Substitutions in a nanobody designed against a Bacillaceae LysR family regulator

The target is a DNA-binding transcriptional regulator of the LysR family, from Bacillaceae.

Target sequence: MIKEGKYDLAIILDQKQEDPDLNFITIKEEQLVLVAKPDHHLVRFDHVSIKDLSGEKLIVTEQRCSYREIIENLYRSHAIRLEYSIELESIEAIKRCVSYGLGIAFLPLMTVVEEIKKGELACIPLSHPELNIYLQLVYHKKKWIPQSMQQLLNLLFLTGKS

Starting nanobody, numbered sequentially along the chain: QVKLQESGGGLVQPGESLTLSCAVSVRLNEDFQMGWYRQAPGKQREMVASISDTGNPIYLDSVKGRFTVSRDNTKNTVKLQMNSLKPEDTAIYYCNAIDISEYGALRYWGQGTQVTVSS

Modelled complex:
């Protein structure tokens, strides 16, 4: 969308990436976490590998979501068949289904922090570099941008440098 | 960073009780999920009990009704009361802290304390 000139500025939640026509500014580091009902059998371990997920039902977001592609690639690269039970449009619906034991789900940590603190959800202790994602501001390198957006960019550069 | 120090381990007879304590180097608040893990010889370390600030404790099935986890945020301590101990409870017990915030989840481990229940 930005490359086609339809938008001046976008905010995305994705892995770090490079593009010859675009600038990417990291606003916040974020983590994809694997959540389950609190007594799920994988929650009890201090470490779980990608291969331990074989046979687990995955509740997924709509295919348009960038981090769904991250998860699909992660499964493929470890030769694990992705087995999902349902596809939902709402993160809130996913959280409810996970809490009822219908499956496990990868979600951004910021969307589940409160449920984890309340003990309604628990993290399966899976760590992988590909699960690191970033809230990023994206704009075209050579496209003219309005003064107000330049002020926003200056503010973000100052914050990131300080 | 966060430092955890366990105490209270020892050698006991079957049926006896022990209380493990974990001293935490920072103020415990709602961001911390605390827990006890154990590692028996030749086995993967596994969660025995977990306690968040407001949620119900979670227990490994084999210890439900025998073990009780509690936390005292004002004293920065977490305790594991272990009753009716069995030889299969023999393990190194580790205190664990997970600092959960919108900025990430970081796991911290203590050095462990040995619990041995004679067979």
């Amino acid at each position: 969308m930005i490359k086609e000139g339809k938008y001046d500025l976008a905010i995305i939640l994705d892995q770090k990436q490079e593009d010859p026509d675009l600038n990417f500014i990291t606003i916040k580091e974020e983590q994809l976490v694997l959540v389950a009902k609190p007594d799920h059998h994988l929650v009890r371990f201090d470490h779980v590998s990608i291969k331990d997920l074989s046979g687990e039902k995955l509740i997924v977001t709509e295919q348009r979501c960038s981090y769904r592609e991250i998860i699909e690639n992660l499964y493929r690269s470890h030769a694990i068949r992705l087995e999902y039970s349902i596809e939902l449009e709402s993160i809130e619906a996913i959280k409810r289904c996970v809490s009822y034991g219908l499956g496990i789900a990868f979600l951004p940590l910021m969307t589940v922090v409160e449920e984890i603190k309340k003990g309604e959800l628990a993290c399966i202790p899976l760590s992988h570099p590909e699960l690191n994602i970033y809230l990023q501001l994206v704009y075209h390198k050579k496209k003219w941008i309005p003064q107000s957006m330049q002020q926003l960019l200056n503010l973000l550069f100052l914050t990131g440098k300080s | 960073q966060v430092k955890l120090q366990e105490s209270g381990g020892g050698l006991v007879q079957p049926g006896e009780s022990l209380t493990l304590s974990c001293a935490v180097s920072v103020r415990l608040n709602e961001d911390f999920q605390m827990g006890w893990y154990r590692q028996a010889p030749g086995k993967q370390r596994e969660m025995v009990a977990s306690i968040s600030d407001t949620g119900n404790p979670i227990y490994l099935d084999s210890v439900k009704g025998r073990f009780t986890v509690s936390r005292d945020n004002t004293k920065n301590t977490v305790k594991l009361q272990m009753n009716s101990l069995k030889p299969e409870d023999t393990a190194i017990y580790y205190c664990n802290a997970i600092d959960i915030s919108e900025y990430g989840a970081l796991r911290y481990w203590g050095q462990g304390t040995q619990v041995t229940v004679s067979s």

All structures and binding changes described here are computed predictions, not laboratory measurements.

The first variant changes binder Asn56 to Arg, at a CDR2 position with no steady target contact. The substitution is predicted to be neutral. Arginine finds no partner despite its longer reach, and the starting design remains the reference.

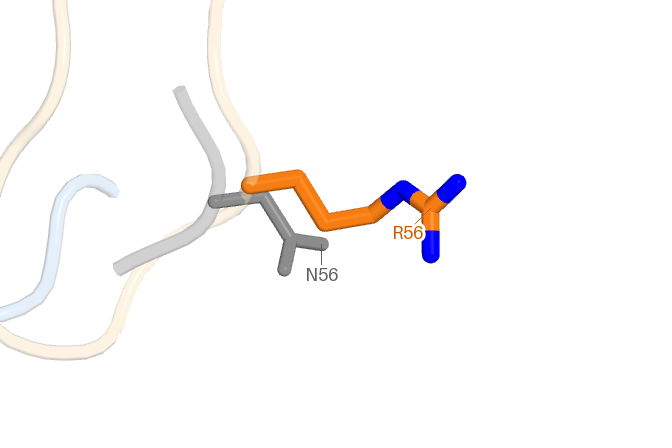
Asn56 to Arg, with no target residue near enough to draw; close-ups show old side chains in gray, new ones in orange and target residues in blue. Only one of the repeated predictions is pictured each time, with dashes for its possible hydrogen bonds; the discussion ignores those that don't recur across predictions.

Ile58 to Val in CDR2 is combined with Ala105 to Tyr in CDR3. The isoleucine packs against target Pro38, while the alanine only grazes target Leu109. The modelled interaction gets stronger, and this variant becomes the reference. Val58 loosens its contact with the proline, but Tyr105 rests against target Leu109 and Cys123. An aromatic ring covering nonpolar surface that alanine hardly reaches is a plausible explanation, although neither substitution is tested alone.

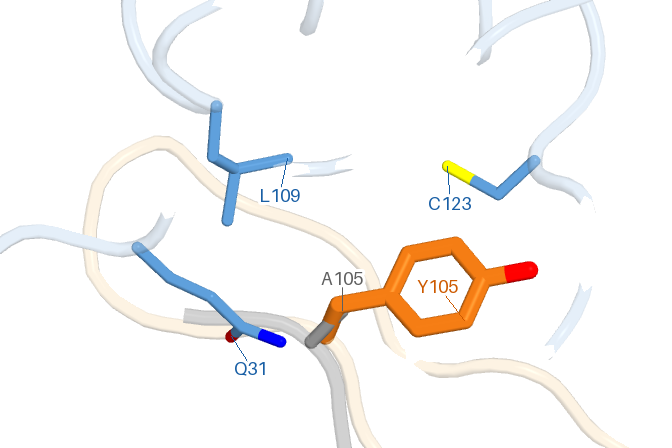
Ala105 to Tyr, with target Gln31, Leu109 and Cys123.

Tyr103 to Trp enlarges a CDR3 ring that lies against target Lys28. The predicted effect is neutral, so the reference stands. Tryptophan makes no steady contact, and framework Arg45 stops packing against target Asp46. These losses carry no clear cost, suggesting that the lysine contact contributes little.

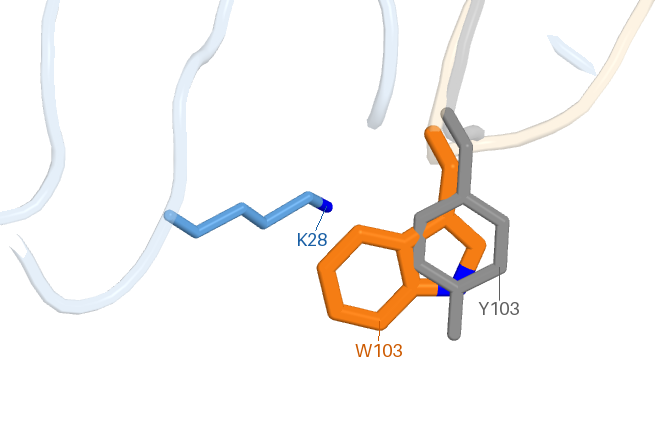
Tyr103 to Trp, with target Lys28.

In CDR2, Ser52 to Val removes a hydroxyl that hydrogen-bonds to the backbone of target Lys117. The change is predicted to be beneficial and is carried forward. Val52 packs against target Gly119, while binder Gln33 loses its hydrogen bond and packing with target Ile116. A compact nonpolar group probably fits well against the glycine, and exposed hydrogen bonds may be worth little because water can replace them.

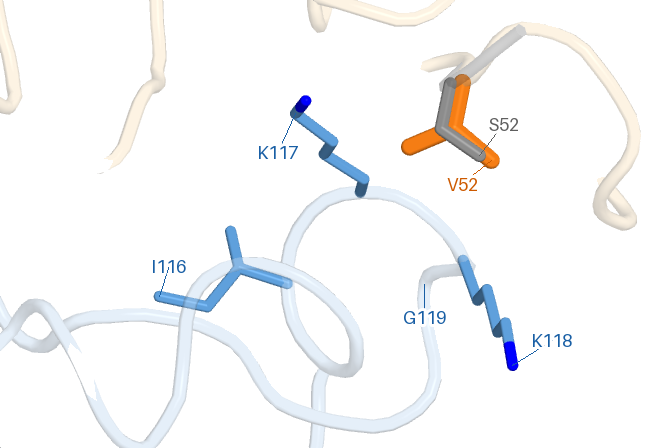
Ser52 to Val, with target Ile116, Lys117, Lys118 and Gly119.

Tyr105 to Arg and Arg107 to Lys both alter CDR3. In the reference, the tyrosine covers target Leu109, Ile116 and Cys123, and the arginine brushes target Phe45 and Pro125. The modelled interaction is essentially unchanged, and neither is kept. Arg105 forms a salt bridge with target Glu29, and Lys107 hydrogen-bonds to the backbone of target Asp46. Binder Tyr103 takes over packing on target Leu109 and Cys123, which, with the new polar contacts, may offset the lost ring.

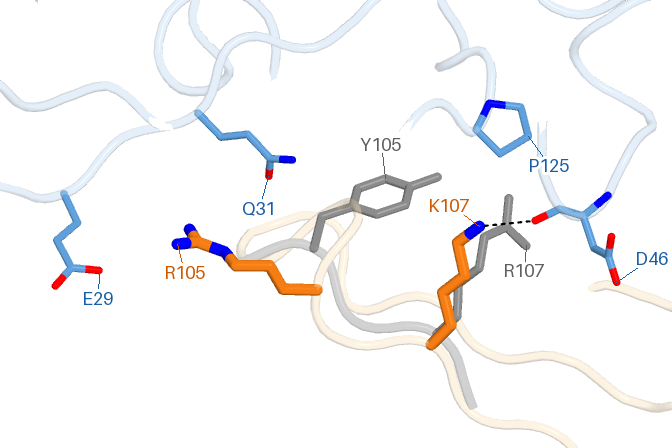
Tyr105 to Arg and Arg107 to Lys, with the old binder laid onto the new pose, beside target Glu29, Gln31, Asp46 and Pro125.

Val52 to Pro is paired with Gly55 to Ser in CDR2, where the valine sits against target Gly119 and the glycine lightly contacts target Lys118. Here the modelled interaction gets weaker. Ser55 hydrogen-bonds to the backbone of that lysine, and binder Gln33 regains its bond to target Ile116, but Pro52 only skims target Lys117. Binder Val58 and Ile100 also lose packing, on target Asp39 and Lys117 respectively. The added hydrogen bonds apparently do not compensate for the poorer fit.

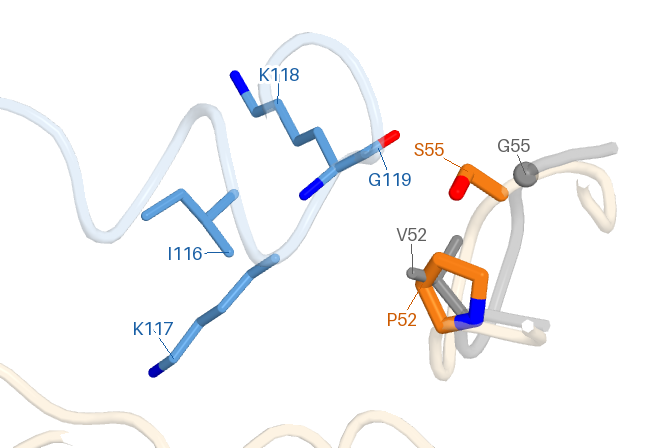
Val52 to Pro and Gly55 to Ser, with target Ile116, Lys117, Lys118 and Gly119.

Asn56 to Arg returns on the current reference, in which the asparagine still has no steady partner. The prediction is again neutral. Arginine likewise stays clear of the target and is not retained.

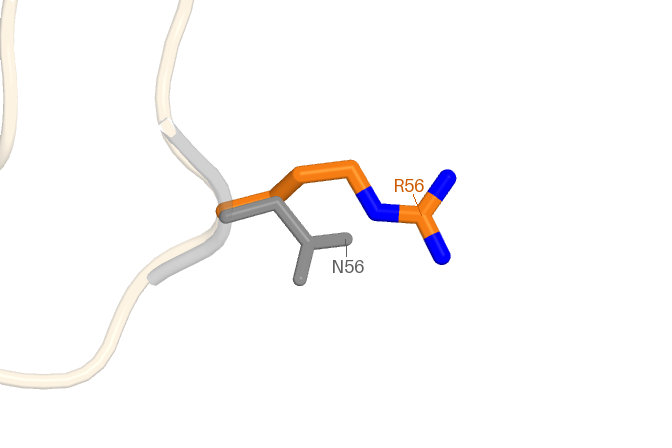
Asn56 to Arg, with no target residue within drawing range.

Gly55 to His in CDR2 accompanies Ser101 to Phe in CDR3. The glycine is at the edge of target Lys118, and the serine grazes target Leu109 and Val113. The pair is predicted to be strongly deleterious. No reliable binding arrangement emerges, so new contacts cannot be assigned. Either ring might crowd a site that previously held a very small residue.

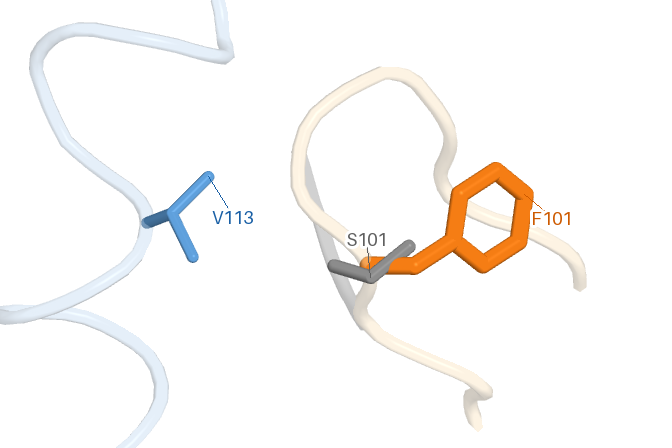
Ser101 to Phe, with target Val113.

Within CDR3, Ile100 to Phe replaces a residue packed against target Ile116 and Lys117, and Gly104 to Gln replaces one just reaching target Leu109. Together they are predicted to be neutral, leaving the reference in place. Phe100 lies against target Leu109 and Ile116, Gln104 remains marginal, and binder Tyr103 gains packing on target Met110 and Val113. This helical surface seems to accept more than one hydrophobic shape.

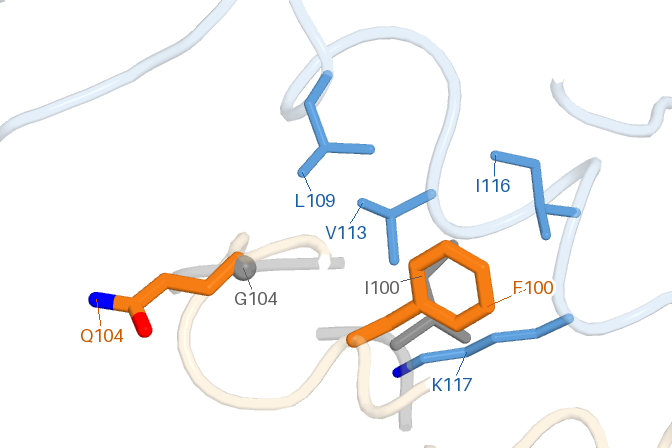
Ile100 to Phe and Gly104 to Gln, with target Leu109, Val113, Ile116 and Lys117.

Asp31 to Arg in CDR1 comes with Gly55 to Phe. The aspartate forms a salt bridge with target Lys117, and the glycine lightly touches target Lys118. The modelled interaction gets much weaker. Arg31 makes only glancing contact with Lys117, and Phe55 has no steady partner. Exchanging an ion pair for two like charges is a likely cause, but losing the glycine's backbone flexibility could also contribute.

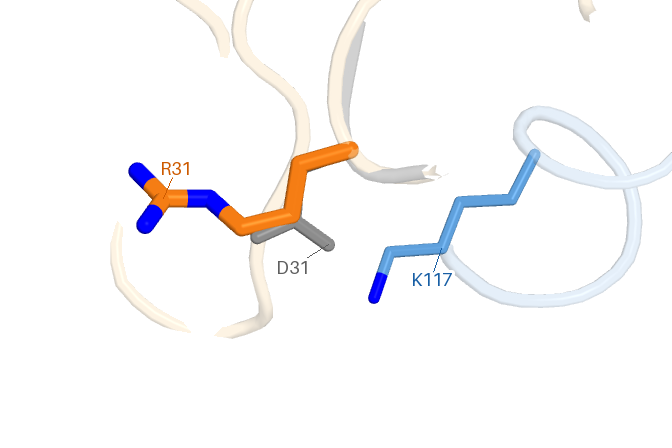
Asp31 to Arg, with target Lys117.

Ile100 to Gly and Tyr105 to Ile alter two CDR3 residues that together cover target Leu109, Ile116, Lys117 and Cys123. A strongly deleterious effect is predicted, and the nanobody cannot be placed on the target with confidence. Removing one side chain and shrinking the other probably strips away too much hydrophobic packing, though their shares cannot be separated.

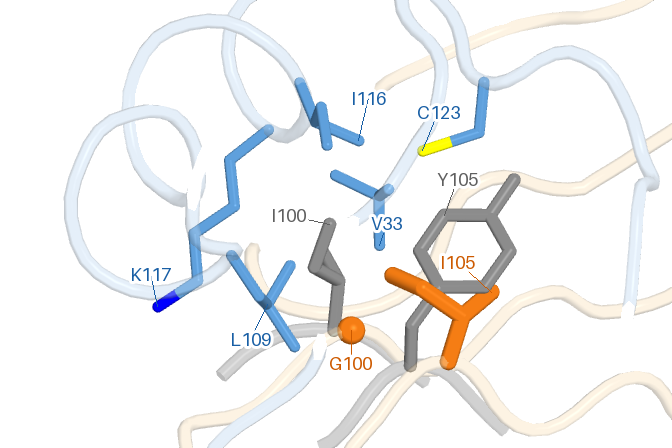
Ile100 to Gly and Tyr105 to Ile, with target Val33, Leu109, Ile116, Lys117 and Cys123.

Asp31 to Glu lengthens the acid paired with target Lys117, while Gly104 to Arg adds a charge at the fringe of target Leu109. The modelled interaction holds about level, and the reference is unchanged. Glu31 preserves the salt bridge, and Arg104 stays peripheral. At binder position 31, charge appears to matter more than length.

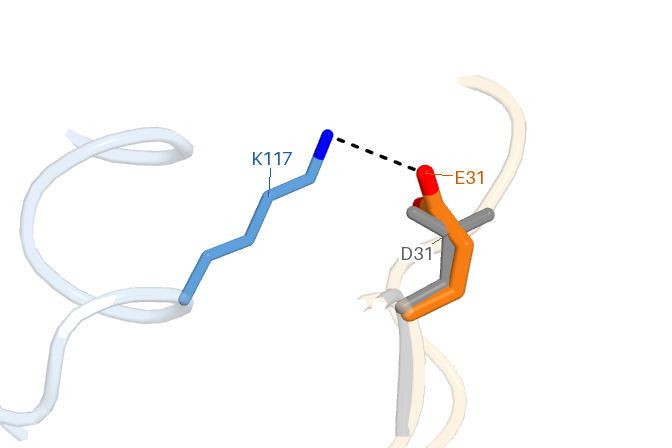
Asp31 to Glu, with target Lys117.

Val58 to Gln is tested with Ser101 to Asn. The valine now packs against target Asp39, and the serine brushes target Leu109 and Val113. This combination is predicted to be neutral and is not adopted. Gln58 rests on target Pro38 instead, Asn101 keeps the same light contacts, and binder Ile100 loses its packing on target Lys117. Both substituted sites seem to tolerate a polar amide.

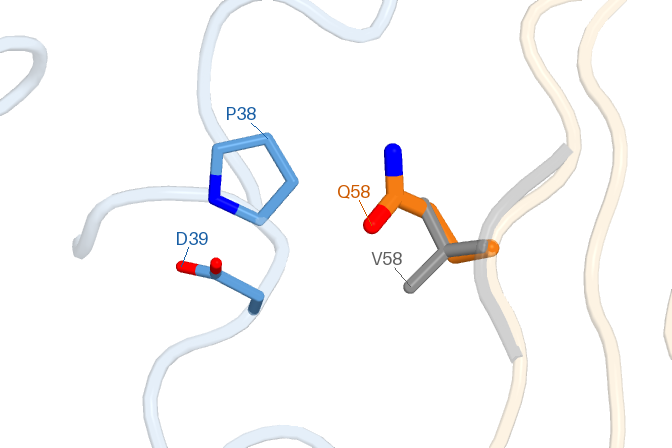
Val58 to Gln, with target Pro38 and Asp39.

Val52 to His and Arg107 to Ala replace residues that, respectively, sit against target Gly119 and skim target Phe45 and Pro125. The modelled interaction becomes far weaker. His52 hydrogen-bonds to the backbone of target Ile116 and packs against target Lys117, while Ala107 has no steady contact. The contacts do not readily explain so large a drop; the ring may be too bulky, or the arginine may matter indirectly.

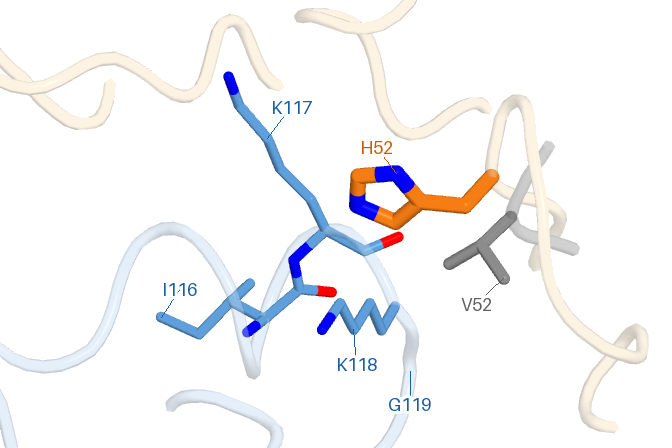
Val52 to His, with target Ile116, Lys117, Lys118 and Gly119.

Ile100 to Leu is combined with Tyr103 to Gly in CDR3. The isoleucine packs against target Ile116 and Lys117, and the tyrosine has no steady contact in this reference. The pair is predicted to be beneficial and becomes the new reference. Leu100 keeps both contacts and adds target Val113, Gly103 grazes target Leu109 and Val113, and binder Val52 gains packing on target Lys117. Leucine's branching may suit the helix better, or glycine may let the loop settle closer.

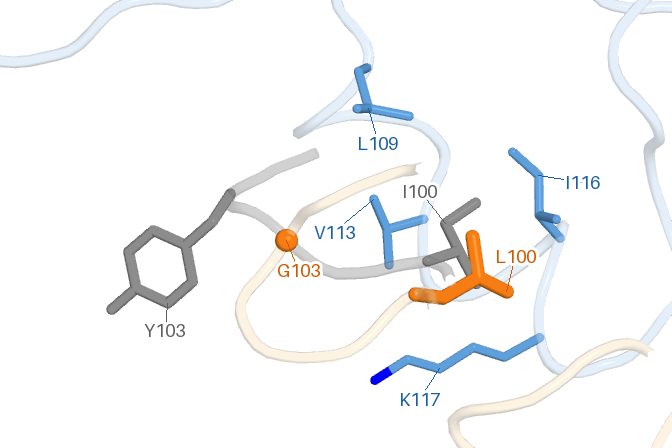
Ile100 to Leu and Tyr103 to Gly, with target Leu109, Val113, Ile116 and Lys117.

Thr54 to Asn and Asn56 to Arg change two CDR2 residues without steady target contacts. The predicted result is neutral, and neither is retained. Both replacements also stay off the target, probably facing solvent.

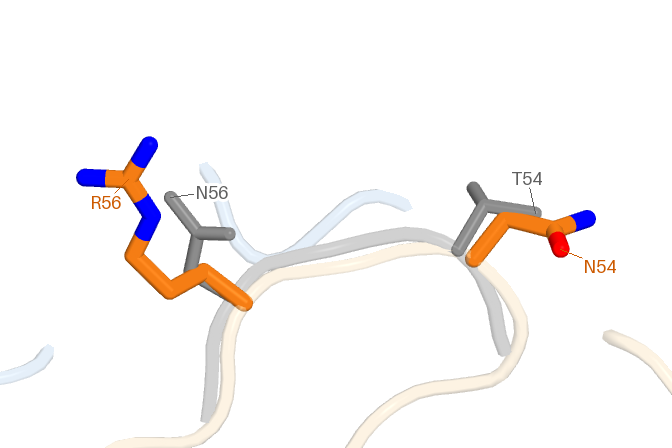
Thr54 to Asn and Asn56 to Arg, with no target residue close enough to show.

Tyr105 to Trp enlarges the CDR3 ring lying across target Leu109, Ile116 and Cys123. The modelled interaction gets weaker, so tyrosine stays. Tryptophan still meets the leucine and cysteine but loses the isoleucine, suggesting that its fused rings fit this patch less well.

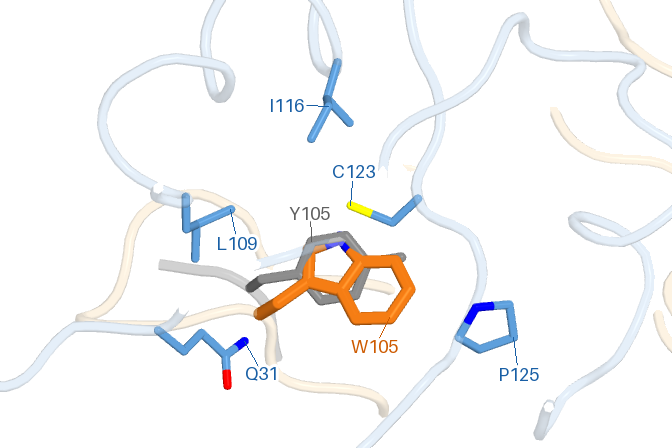
Tyr105 to Trp, with target Gln31, Leu109, Ile116, Cys123 and Pro125.

The best design overall carries Ser52 to Val, Ile58 to Val, Ile100 to Leu, Tyr103 to Gly and Ala105 to Tyr. Its modelled interaction is much stronger than that of the starting nanobody, and its interface is predicted with confidence.

Final nanobody: QVKLQESGGGLVQPGESLTLSCAVSVRLNEDFQMGWYRQAPGKQREMVASIVDTGNPVYLDSVKGRFTVSRDNTKNTVKLQMNSLKPEDTAIYYCNAIDLSEGGYLRYWGQGTQVTVSS

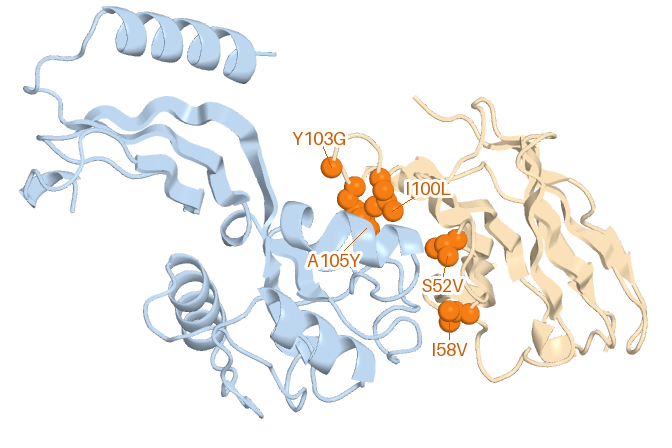
The final complex, with the target in pale blue, the binder in pale orange and side chains that differ from the start as orange spheres.

The predictions favor hydrophobic coverage of target Leu109, Val113, Ile116 and Cys123, best supplied here by binder Leu100 and Tyr105. They also favor a compact valine at binder position 52, against target Lys117 and Gly119, and an acid at position 31 to pair with that lysine. Binder Val58 meets target Pro38 and Asp39, though glutamine appears tolerated. The framework, never varied, holds the target loop from Arg44 to Asp46 through binder Tyr37, Gln44, Arg45, Glu46, Met47 and Trp109, with salt bridges from binder Arg45 to target Asp46 and from binder Glu46 to target Arg44.

Binder positions 54, 56 and 104 show no predicted gain from the residues tried, and position 103 needs no ring. The predictions disfavor tryptophan at 105. With less certainty, because these substitutions come in pairs, they also argue against a positive charge at 31, proline or histidine at 52, any replacement of Gly55, phenylalanine at 101, alanine at 107, and shrinking the side chains at 100 and 105 together.